A nanobody against a fimbrial-type adhesion domain from Comamonas kerstersii

The surface covered by the nanobody was a patch of loops and strands on a fimbrial-type adhesion domain-containing protein from Comamonas kerstersii. It offered small and nonpolar side chains, with a few charges among them. All structures and binding changes described here were predicted by computation, and none was observed experimentally.

Target sequence: MLPSVAQSDLAGGVGNTAGETKFTIEVTGCTPSQTAESFKTVFSAVGPVTTNGNLDNTSANGATGVSLQLFDDAANQAMPLSNGPAEASPFTLEANSSSTSATYTVRYYSESTAPTVGPVSGAVMYAVRYE

Starting nanobody: DVQLVESGGGSVQAGGSLRLSCAASGRTSSIIIFAWFRQAPGKEREFVVAIARHTGKTSYADSVKGRFTISVDNAKDTVYLQMNSLKPEDTAVYYCAAVAISPSGHYTKMYWGLGTQVTVSS

Modelled complex:
């Protein structure tokens, strides 16, 4: 769930962000090994993507000029989806562990200088792969 | 609480065309995105195309751009996939998918059809 944000937090330029919300992807049921394992998450958009690589707003009667941006906290970088799936930075299953997780951020992103008020929605799929 | 039923699959020679349909029922007013995915034998399911039903904006996989066209009839809660210039590599089970906002409004959920077979022979 993303928080509500004021239009002024996003107005005045393309590239303003607000409403940062963390989410966690958990990997459980792993076979423990004596060595650490490396994983990565691959995100794929379901639905339209803006030219800045963000999830375009799909809400009925929704805000204009606002998108949802995926952000890789560990790499301190946005994860643009405009060139197909985005690969996040690797994360680790510790030796002798059966589970691990990674945390990412989703946030509002201004696509125009004067975004309007309204709901914002979008969807992304993920897959976790051994690296 | 969303059900999706695909139709229109079948066999066609390379270069031919097919049109798939997917009718949604149940809690359809919450649907924001319709999509098509496909899965060939021994391969992972892959994205083909999506449409945001309220804005009309679309997204196509590179492998189908220019050949496939998605459209939606919002009054009938039905999405279509027009497939032209079909190639043997398009052979797969095609799945309709829908993304819907949860009743609480706090998350989205993806619903899947059972799939329809498309076979393209050389």
């Amino acid at each position: 769930m993303l928080p509500s944000v004021a239009q002024s937090d996003l107005a005045g330029g393309v590239g303003n962000t607000a409403g940062e919300t963390k989410f966690t992807i958990e990997v459980t049921g792993c076979t423990p090994s004596q060595t650490a394992e490396s994983f990565k998450t691959v995100f794929s958009a379901v639905g339209p993507v803006t030219t800045n690589g963000n999830l375009d707003n799909t809400s009925a009667n929704g805000a204009t000029g606002v998108s949802l941006q995926l952000f890789d906290d560990a790499a301190n970088q946005a994860m643009p989806l405009s060139n197909g799936p985005a690969e996040a930075s690797p994360f680790t299953l510790e030796a002798n562990s059966s589970s691990t997780s990674a945390t990412y951020t989703v946030r509002y992103y201004s696509e125009s200088t004067a975004p309007t008020v309204g709901p914002v929605s979008g969807a992304v799929m993920y897959a976790v792969r051994y690296e | 609480d969303v059900q999706l039923v695909e139709s229109g699959g079948g066999s066609v020679q390379a270069g031919g065309s097919l049109r798939l349909s997917c009718a949604a029922s149940g809690r359809t007013s919450s649907i924001i995105i319709f999509a098509w995915f496909r899965q060939a034998p021994g391969k992972e399911r892959e994205f083909v195309v999506a449409i945001a039903r309220h804005t009309g904006k679309t997204s196509y996989a590179d492998s189908v751009k220019g050949r496939f066209t998605i459209s939606v009839d919002n009054a009938k809660d039905t999405v279509y996939l027009q497939m032209n210039s079909l190639k043997p590599e398009d052979t797969a089970v095609y799945y309709c998918a829908a993304v819907a906002i949860s009743p609480s409004g706090h998350y989205t959920k993806m619903y899947w059809g059972l799939g329809t077979q498309v076979t393209v022979s050389s």

Residues were numbered sequentially along each chain, without an antibody numbering scheme. At the start, the binder's CDR1 and CDR2 loops covered target residues Val46 to Pro48 and Asp56 to Ala60, while CDR3 touched Met1, Val46, Ala123 and Met125. The binder's framework met target Met125 and Arg129. Each mutant was made from the incumbent, the best design up to that point, and compared with it.

The first mutant, with leucine in place of Ile32 and tryptophan in place of Ile33, was predicted to bind far less tightly. Both CDR1 isoleucines had rested on target Thr58, and Ile33 also on Val46 and Gly47. The mutant could not be placed reliably on the target. Tryptophan may have been too bulky, but the two mutations were not separated.

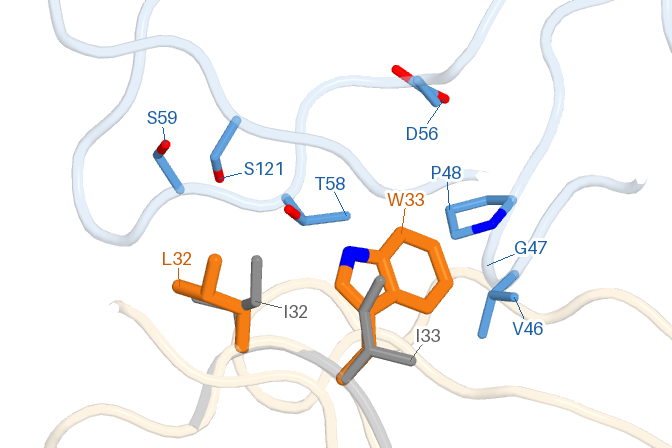
Trp33 and Leu32 laid onto the earlier pose near target Val46, Gly47 and Thr58, with old side chains gray, new ones orange and target residues blue. Throughout, dashed lines are the polar contacts of just the one model drawn; some don't hold up in repeat predictions, and the text doesn't count them.

Swapping in threonine in place of Ile32 and arginine in place of Ser59 gave a much stronger predicted binder. Thr32 kept the contact with target Thr58. In CDR2, serine had only grazed target Gly47 and Pro48, whereas arginine hydrogen-bonded to the backbone of Ala45, Val46 and Gly47 and lay against Ala45, Pro48 and Val49. Its length and several hydrogen-bond donors suit exposed backbone carbonyls, making it the likelier source of the gain. Both mutations passed into the new incumbent.

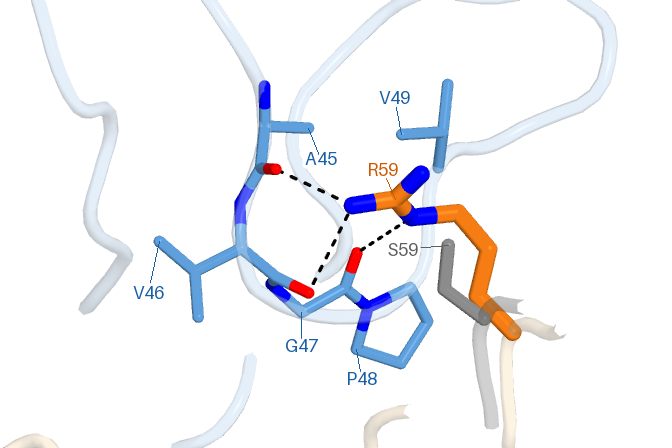
Arginine in place of Ser59, beside target Ala45 to Val49.

Aspartate in place of Ser104, with leucine in place of His106, amounted to a neutral change in predicted binding. Neither serine nor aspartate at this CDR3 position touched the target steadily. His106 had shared a backbone hydrogen bond with target Met1, and leucine packed against that residue instead. The pair was set aside.

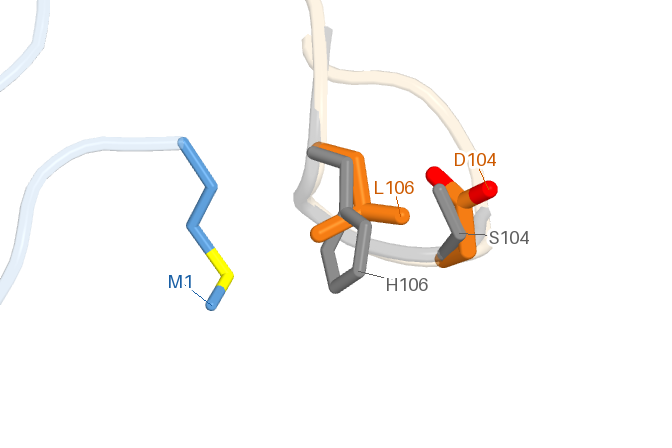
Leu106 and Asp104, shown with target Met1.

For tyrosine in place of Ala50, the computed outcome was strongly negative. This CDR2 alanine had just reached target Val46 and Gly47, and with tyrosine no dependable binding pose emerged. The slight contact probably concealed a space too tight for an aromatic ring.

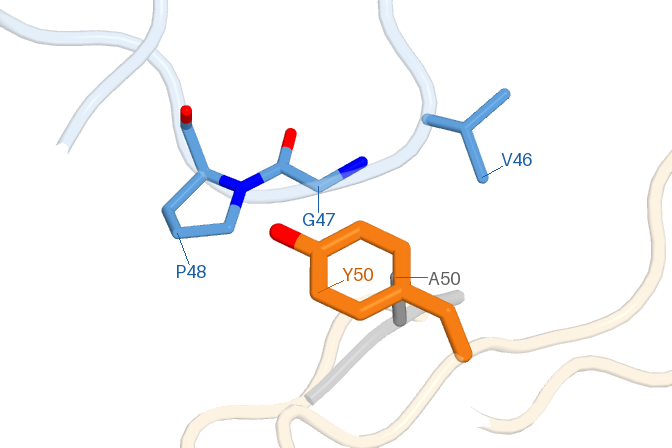
Tyrosine in place of Ala50, near target Val46, Gly47 and Pro48.

The binder bearing leucine in place of Ile33 and tyrosine in place of Thr108 fell far below the incumbent in predicted binding. Leu33 contacted target Val46 and Gly47, where isoleucine had contacted Gly47 and Thr58. In CDR3, Tyr108 leaned on target Ser121, replacing threonine's faint contact with Gly122 and Ala123. The binder also lost the His106 hydrogen bond and the packing of Val99 on target Val46, suggesting a disturbed CDR3.

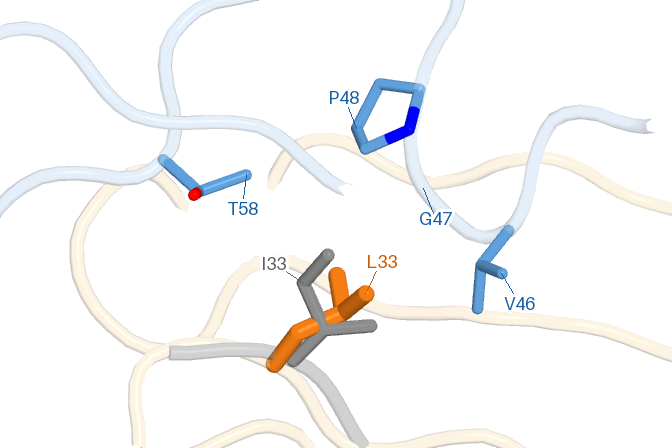
Leucine in place of Ile33, near target Val46, Gly47, Pro48 and Thr58.

The mutant with only leucine in place of His106 was predicted to bind more tightly. The bond to target Met1 gave way to packing against Phe23, Val106, Ala123 and Val124 of the target, a hydrophobic pocket better suited to leucine than to polar histidine. Nearby, the binder's Ser104 bonded to the backbone of target Val120, and Gly105 formed backbone hydrogen bonds with Val120 and Gly122. This mutant became the incumbent. By inference, Asp104 had earlier kept the same leucine from settling into the pocket.

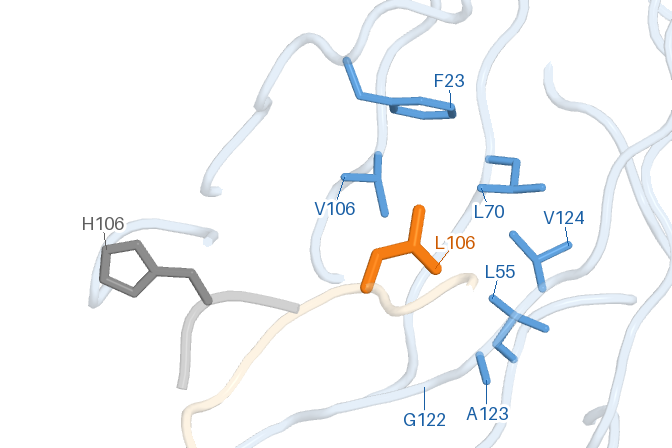
Leucine in place of His106 among target Phe23, Val106, Ala123 and Val124, with the old binder laid onto the new pose.

Introducing methionine in place of Gly105 and histidine in place of Tyr107 left a much weaker binder in the prediction. Gly105 had paired with the backbone of target Val120 and Gly122, and Tyr107 with that of Gly122 and Val124, much as neighbouring strands pair in a sheet. Met105 only brushed the target, His107 made no lasting contact, and the Ser104 bond disappeared.

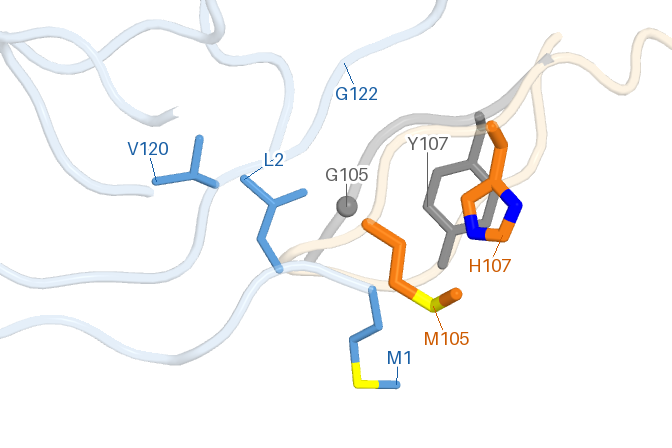
Met105 and His107, shown with target Met1, Leu2, Val120 and Gly122.

Histidine in place of Tyr107, on its own, counted as neutral for predicted binding. It kept both backbone bonds to target Gly122 and Val124, although the binder's Thr32 lost touch with target Thr58. The incumbent stayed, and suspicion for the preceding loss fell on Met105.

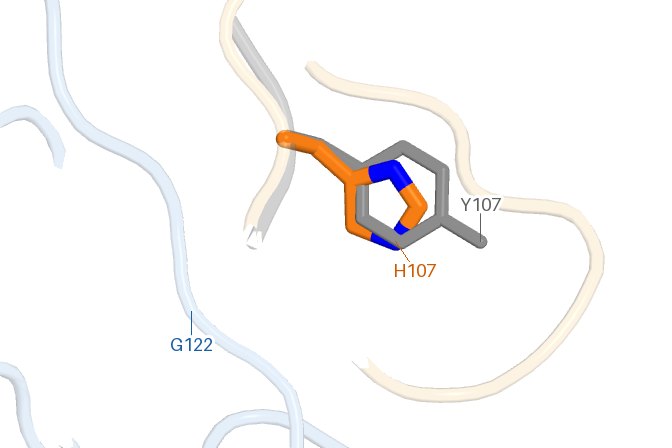
Histidine in place of Tyr107, beside target Gly122.

With histidine in place of Ile33 and leucine in place of Arg59, the computed effect was heavily unfavourable. No reliable pose was found. Leucine could not supply arginine's hydrogen bonds to target Ala45, Val46 and Gly47, and histidine put a polar ring where isoleucine had fitted against Gly47 and Thr58. Either could have contributed.

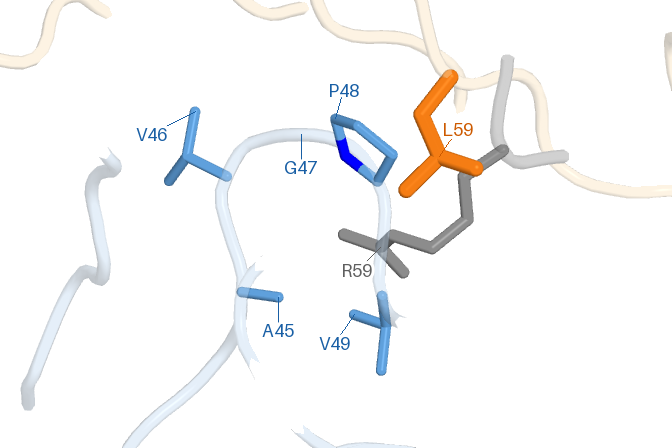
Leucine in place of Arg59, near target Ala45 to Val49.

The binder carrying proline in place of Thr58 and isoleucine in place of Tyr107 was predicted to underperform the incumbent badly. Its CDR2 threonine had scarcely touched target Pro48, and proline made no steady contact. Ile107 lost the pairing with target Gly122 and Val124, while the bonds from the binder's Ser104 and Gly105 to Val120 also went. Loosening of CDR3 was a plausible cause, though proline might also have distorted CDR2.

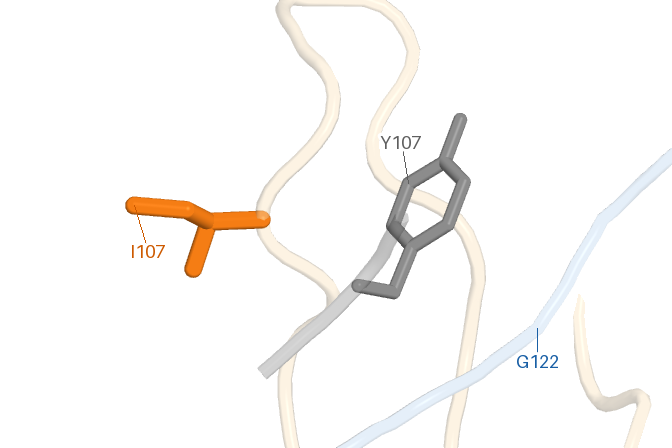
Isoleucine in place of Tyr107, shown with target Gly122.

The mutant with leucine in place of Ile33 and methionine in place of Ile101 was expected to bind about as tightly as the incumbent. Leu33 again traded target Thr58 for Val46. Met101 extended a CDR3 contact with target Ser121 to Gly122 and Ala123, but the binder's Leu106 lost Ala123. Neither mutation was kept. The tolerance of Leu33 here pointed to Tyr108 as the earlier liability, although the incumbent had since changed.

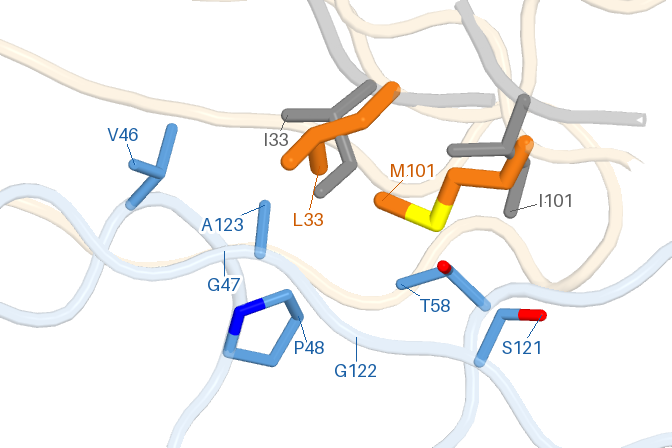
Leu33 and Met101, with target Val46 to Pro48, Thr58 and Ser121 to Ala123.

Putting threonine in place of Ile33 and proline in place of Arg59 produced a far weaker modelled binder. Thr33 made only glancing contact where isoleucine had packed. Pro59 rested on target Gly47 and Pro48 but offered none of arginine's hydrogen bonds. The pose shifted and the binder's bonds to target Val120 were lost. New contacts, including its Trp112 on target Met125, evidently did not compensate.

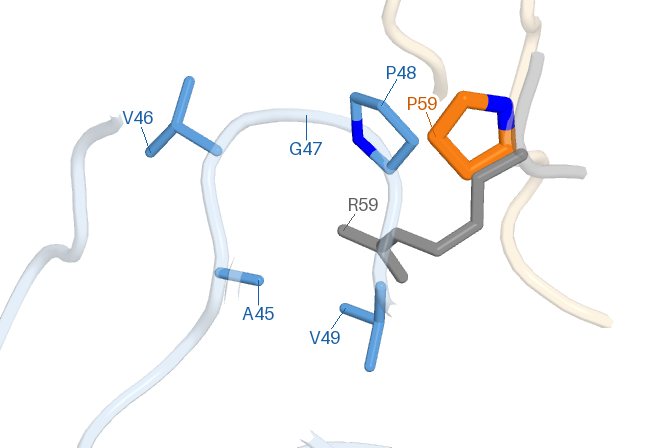
Proline in place of Arg59, near target Ala45 to Val49.

Methionine in place of Gly105, alone, was a large downgrade to predicted binding. Glycine's backbone bonds to target Val120 and Gly122 were replaced by a marginal contact with Met1. The binder's Ser104 lost its bond, and Leu106 parted from target Phe23. Glycine, having no side chain, probably allowed a close approach or backbone turn that methionine could not.

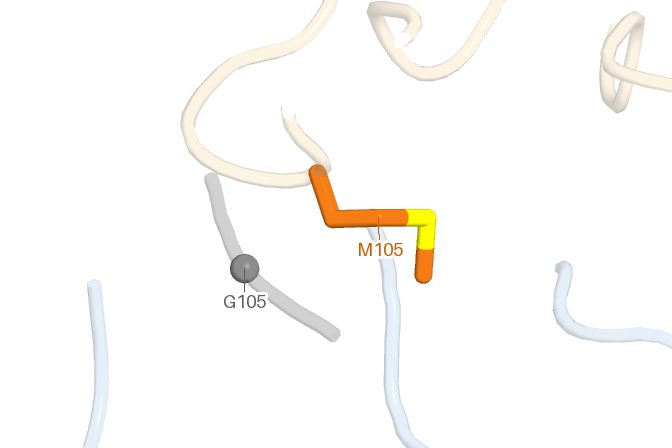
Methionine in place of Gly105, with the old binder laid onto the new pose and no target residue near enough to draw.

For serine in place of Arg59 with glutamine in place of Tyr107, the calculation came out sharply negative. Serine again barely reached target Gly47 and Pro48, and Gln107 lost the backbone pairing with Gly122 and Val124. Both CDR2 and CDR3 gave up hydrogen bonds, so the loss could not be assigned to one mutation.

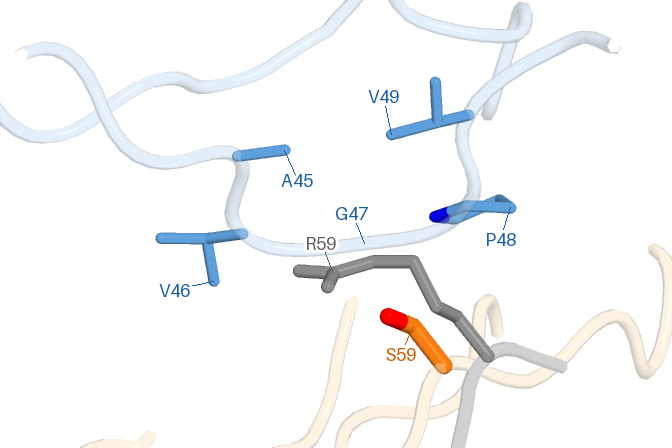
Serine in place of Arg59, near target Ala45 to Val49.

The binder bearing alanine in place of Ile101 and histidine in place of Tyr107 outperformed the incumbent in predicted binding. Alanine largely withdrew from target Ser121, where isoleucine had packed. His107 now hydrogen-bonded to that serine while keeping its backbone pairing with Gly122 and Val124. The binder's His54 and Pro103 also gained contacts with target Ser59. Since His107 alone had been neutral, alanine apparently mattered, perhaps by making room for the histidine to reach Ser121. Both mutations were carried forward.

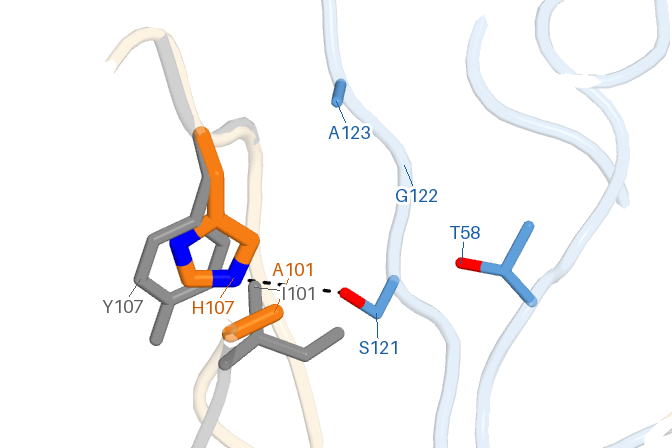
His107 and Ala101, with target Thr58 and Ser121 to Ala123.

The mutant with serine in place of Arg59 and aspartate in place of Met110 was predicted to bind far less tightly. It yielded no trustworthy pose. Besides removing arginine's hydrogen bonds, it put a charge where CDR3 methionine had packed on target Val46 and Met125, a nonpolar setting likely to disfavour aspartate.

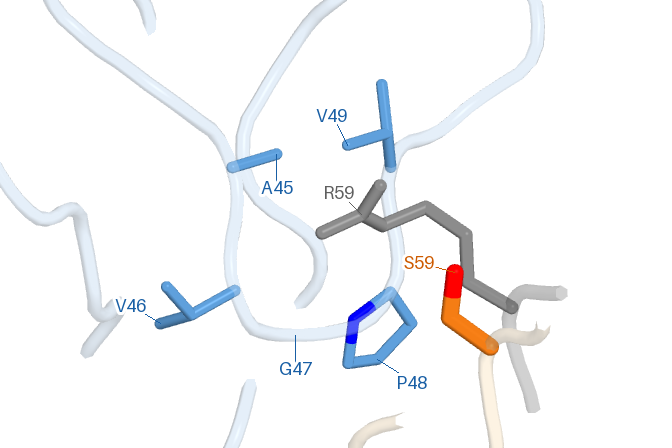
Serine in place of Arg59, shown with target Ala45 to Val49.

The best design overall therefore carried Thr32, Arg59, Ala101, Leu106 and His107. Its interface was modelled with confidence, and it was predicted to bind far better than the starting nanobody.

Final nanobody: DVQLVESGGGSVQAGGSLRLSCAASGRTSSITIFAWFRQAPGKEREFVVAIARHTGKTRYADSVKGRFTISVDNAKDTVYLQMNSLKPEDTAVYYCAAVAASPSGLHTKMYWGLGTQVTVSS

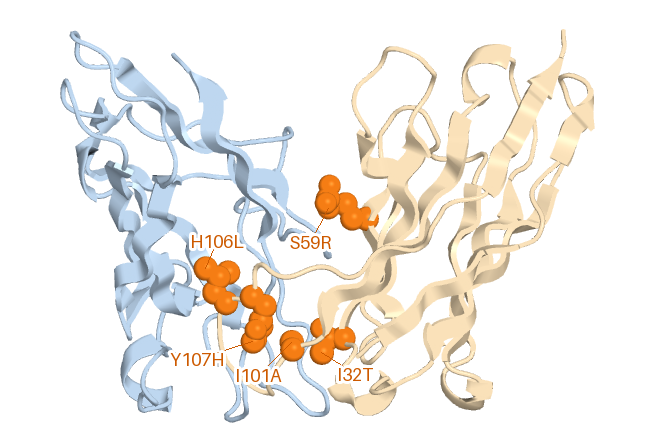
The final complex, with the target pale blue, the binder pale orange and side chains differing from the start as orange spheres.

The predictions favoured a binder that engaged the target's backbone in two places. Along target Ala45 to Gly47, they favoured the long hydrogen-bond donor Arg59, and every mutant lacking it after its introduction fared much worse, though each had a second mutation. Along target Val120 to Val124, they favoured a closely paired CDR3, with serine at binder position 104, glycine at 105, leucine in the hydrophobic pocket at 106, and histidine at 107 accompanied by a small residue at 101.

Around these anchors, the favoured designs kept a branched aliphatic side chain at binder position 33 and nonpolar Phe37 and Met110 against target Met125. They also kept salt bridges from the binder's Glu44 and Lys57 to target Arg129 and Asp56, though these went untested. The clearest changes to avoid were bulky side chains at binder positions 50 and 105. Paired mutations also cautioned against rings at 33 and 108, aspartate at 104 or 110, and isoleucine or glutamine at 107.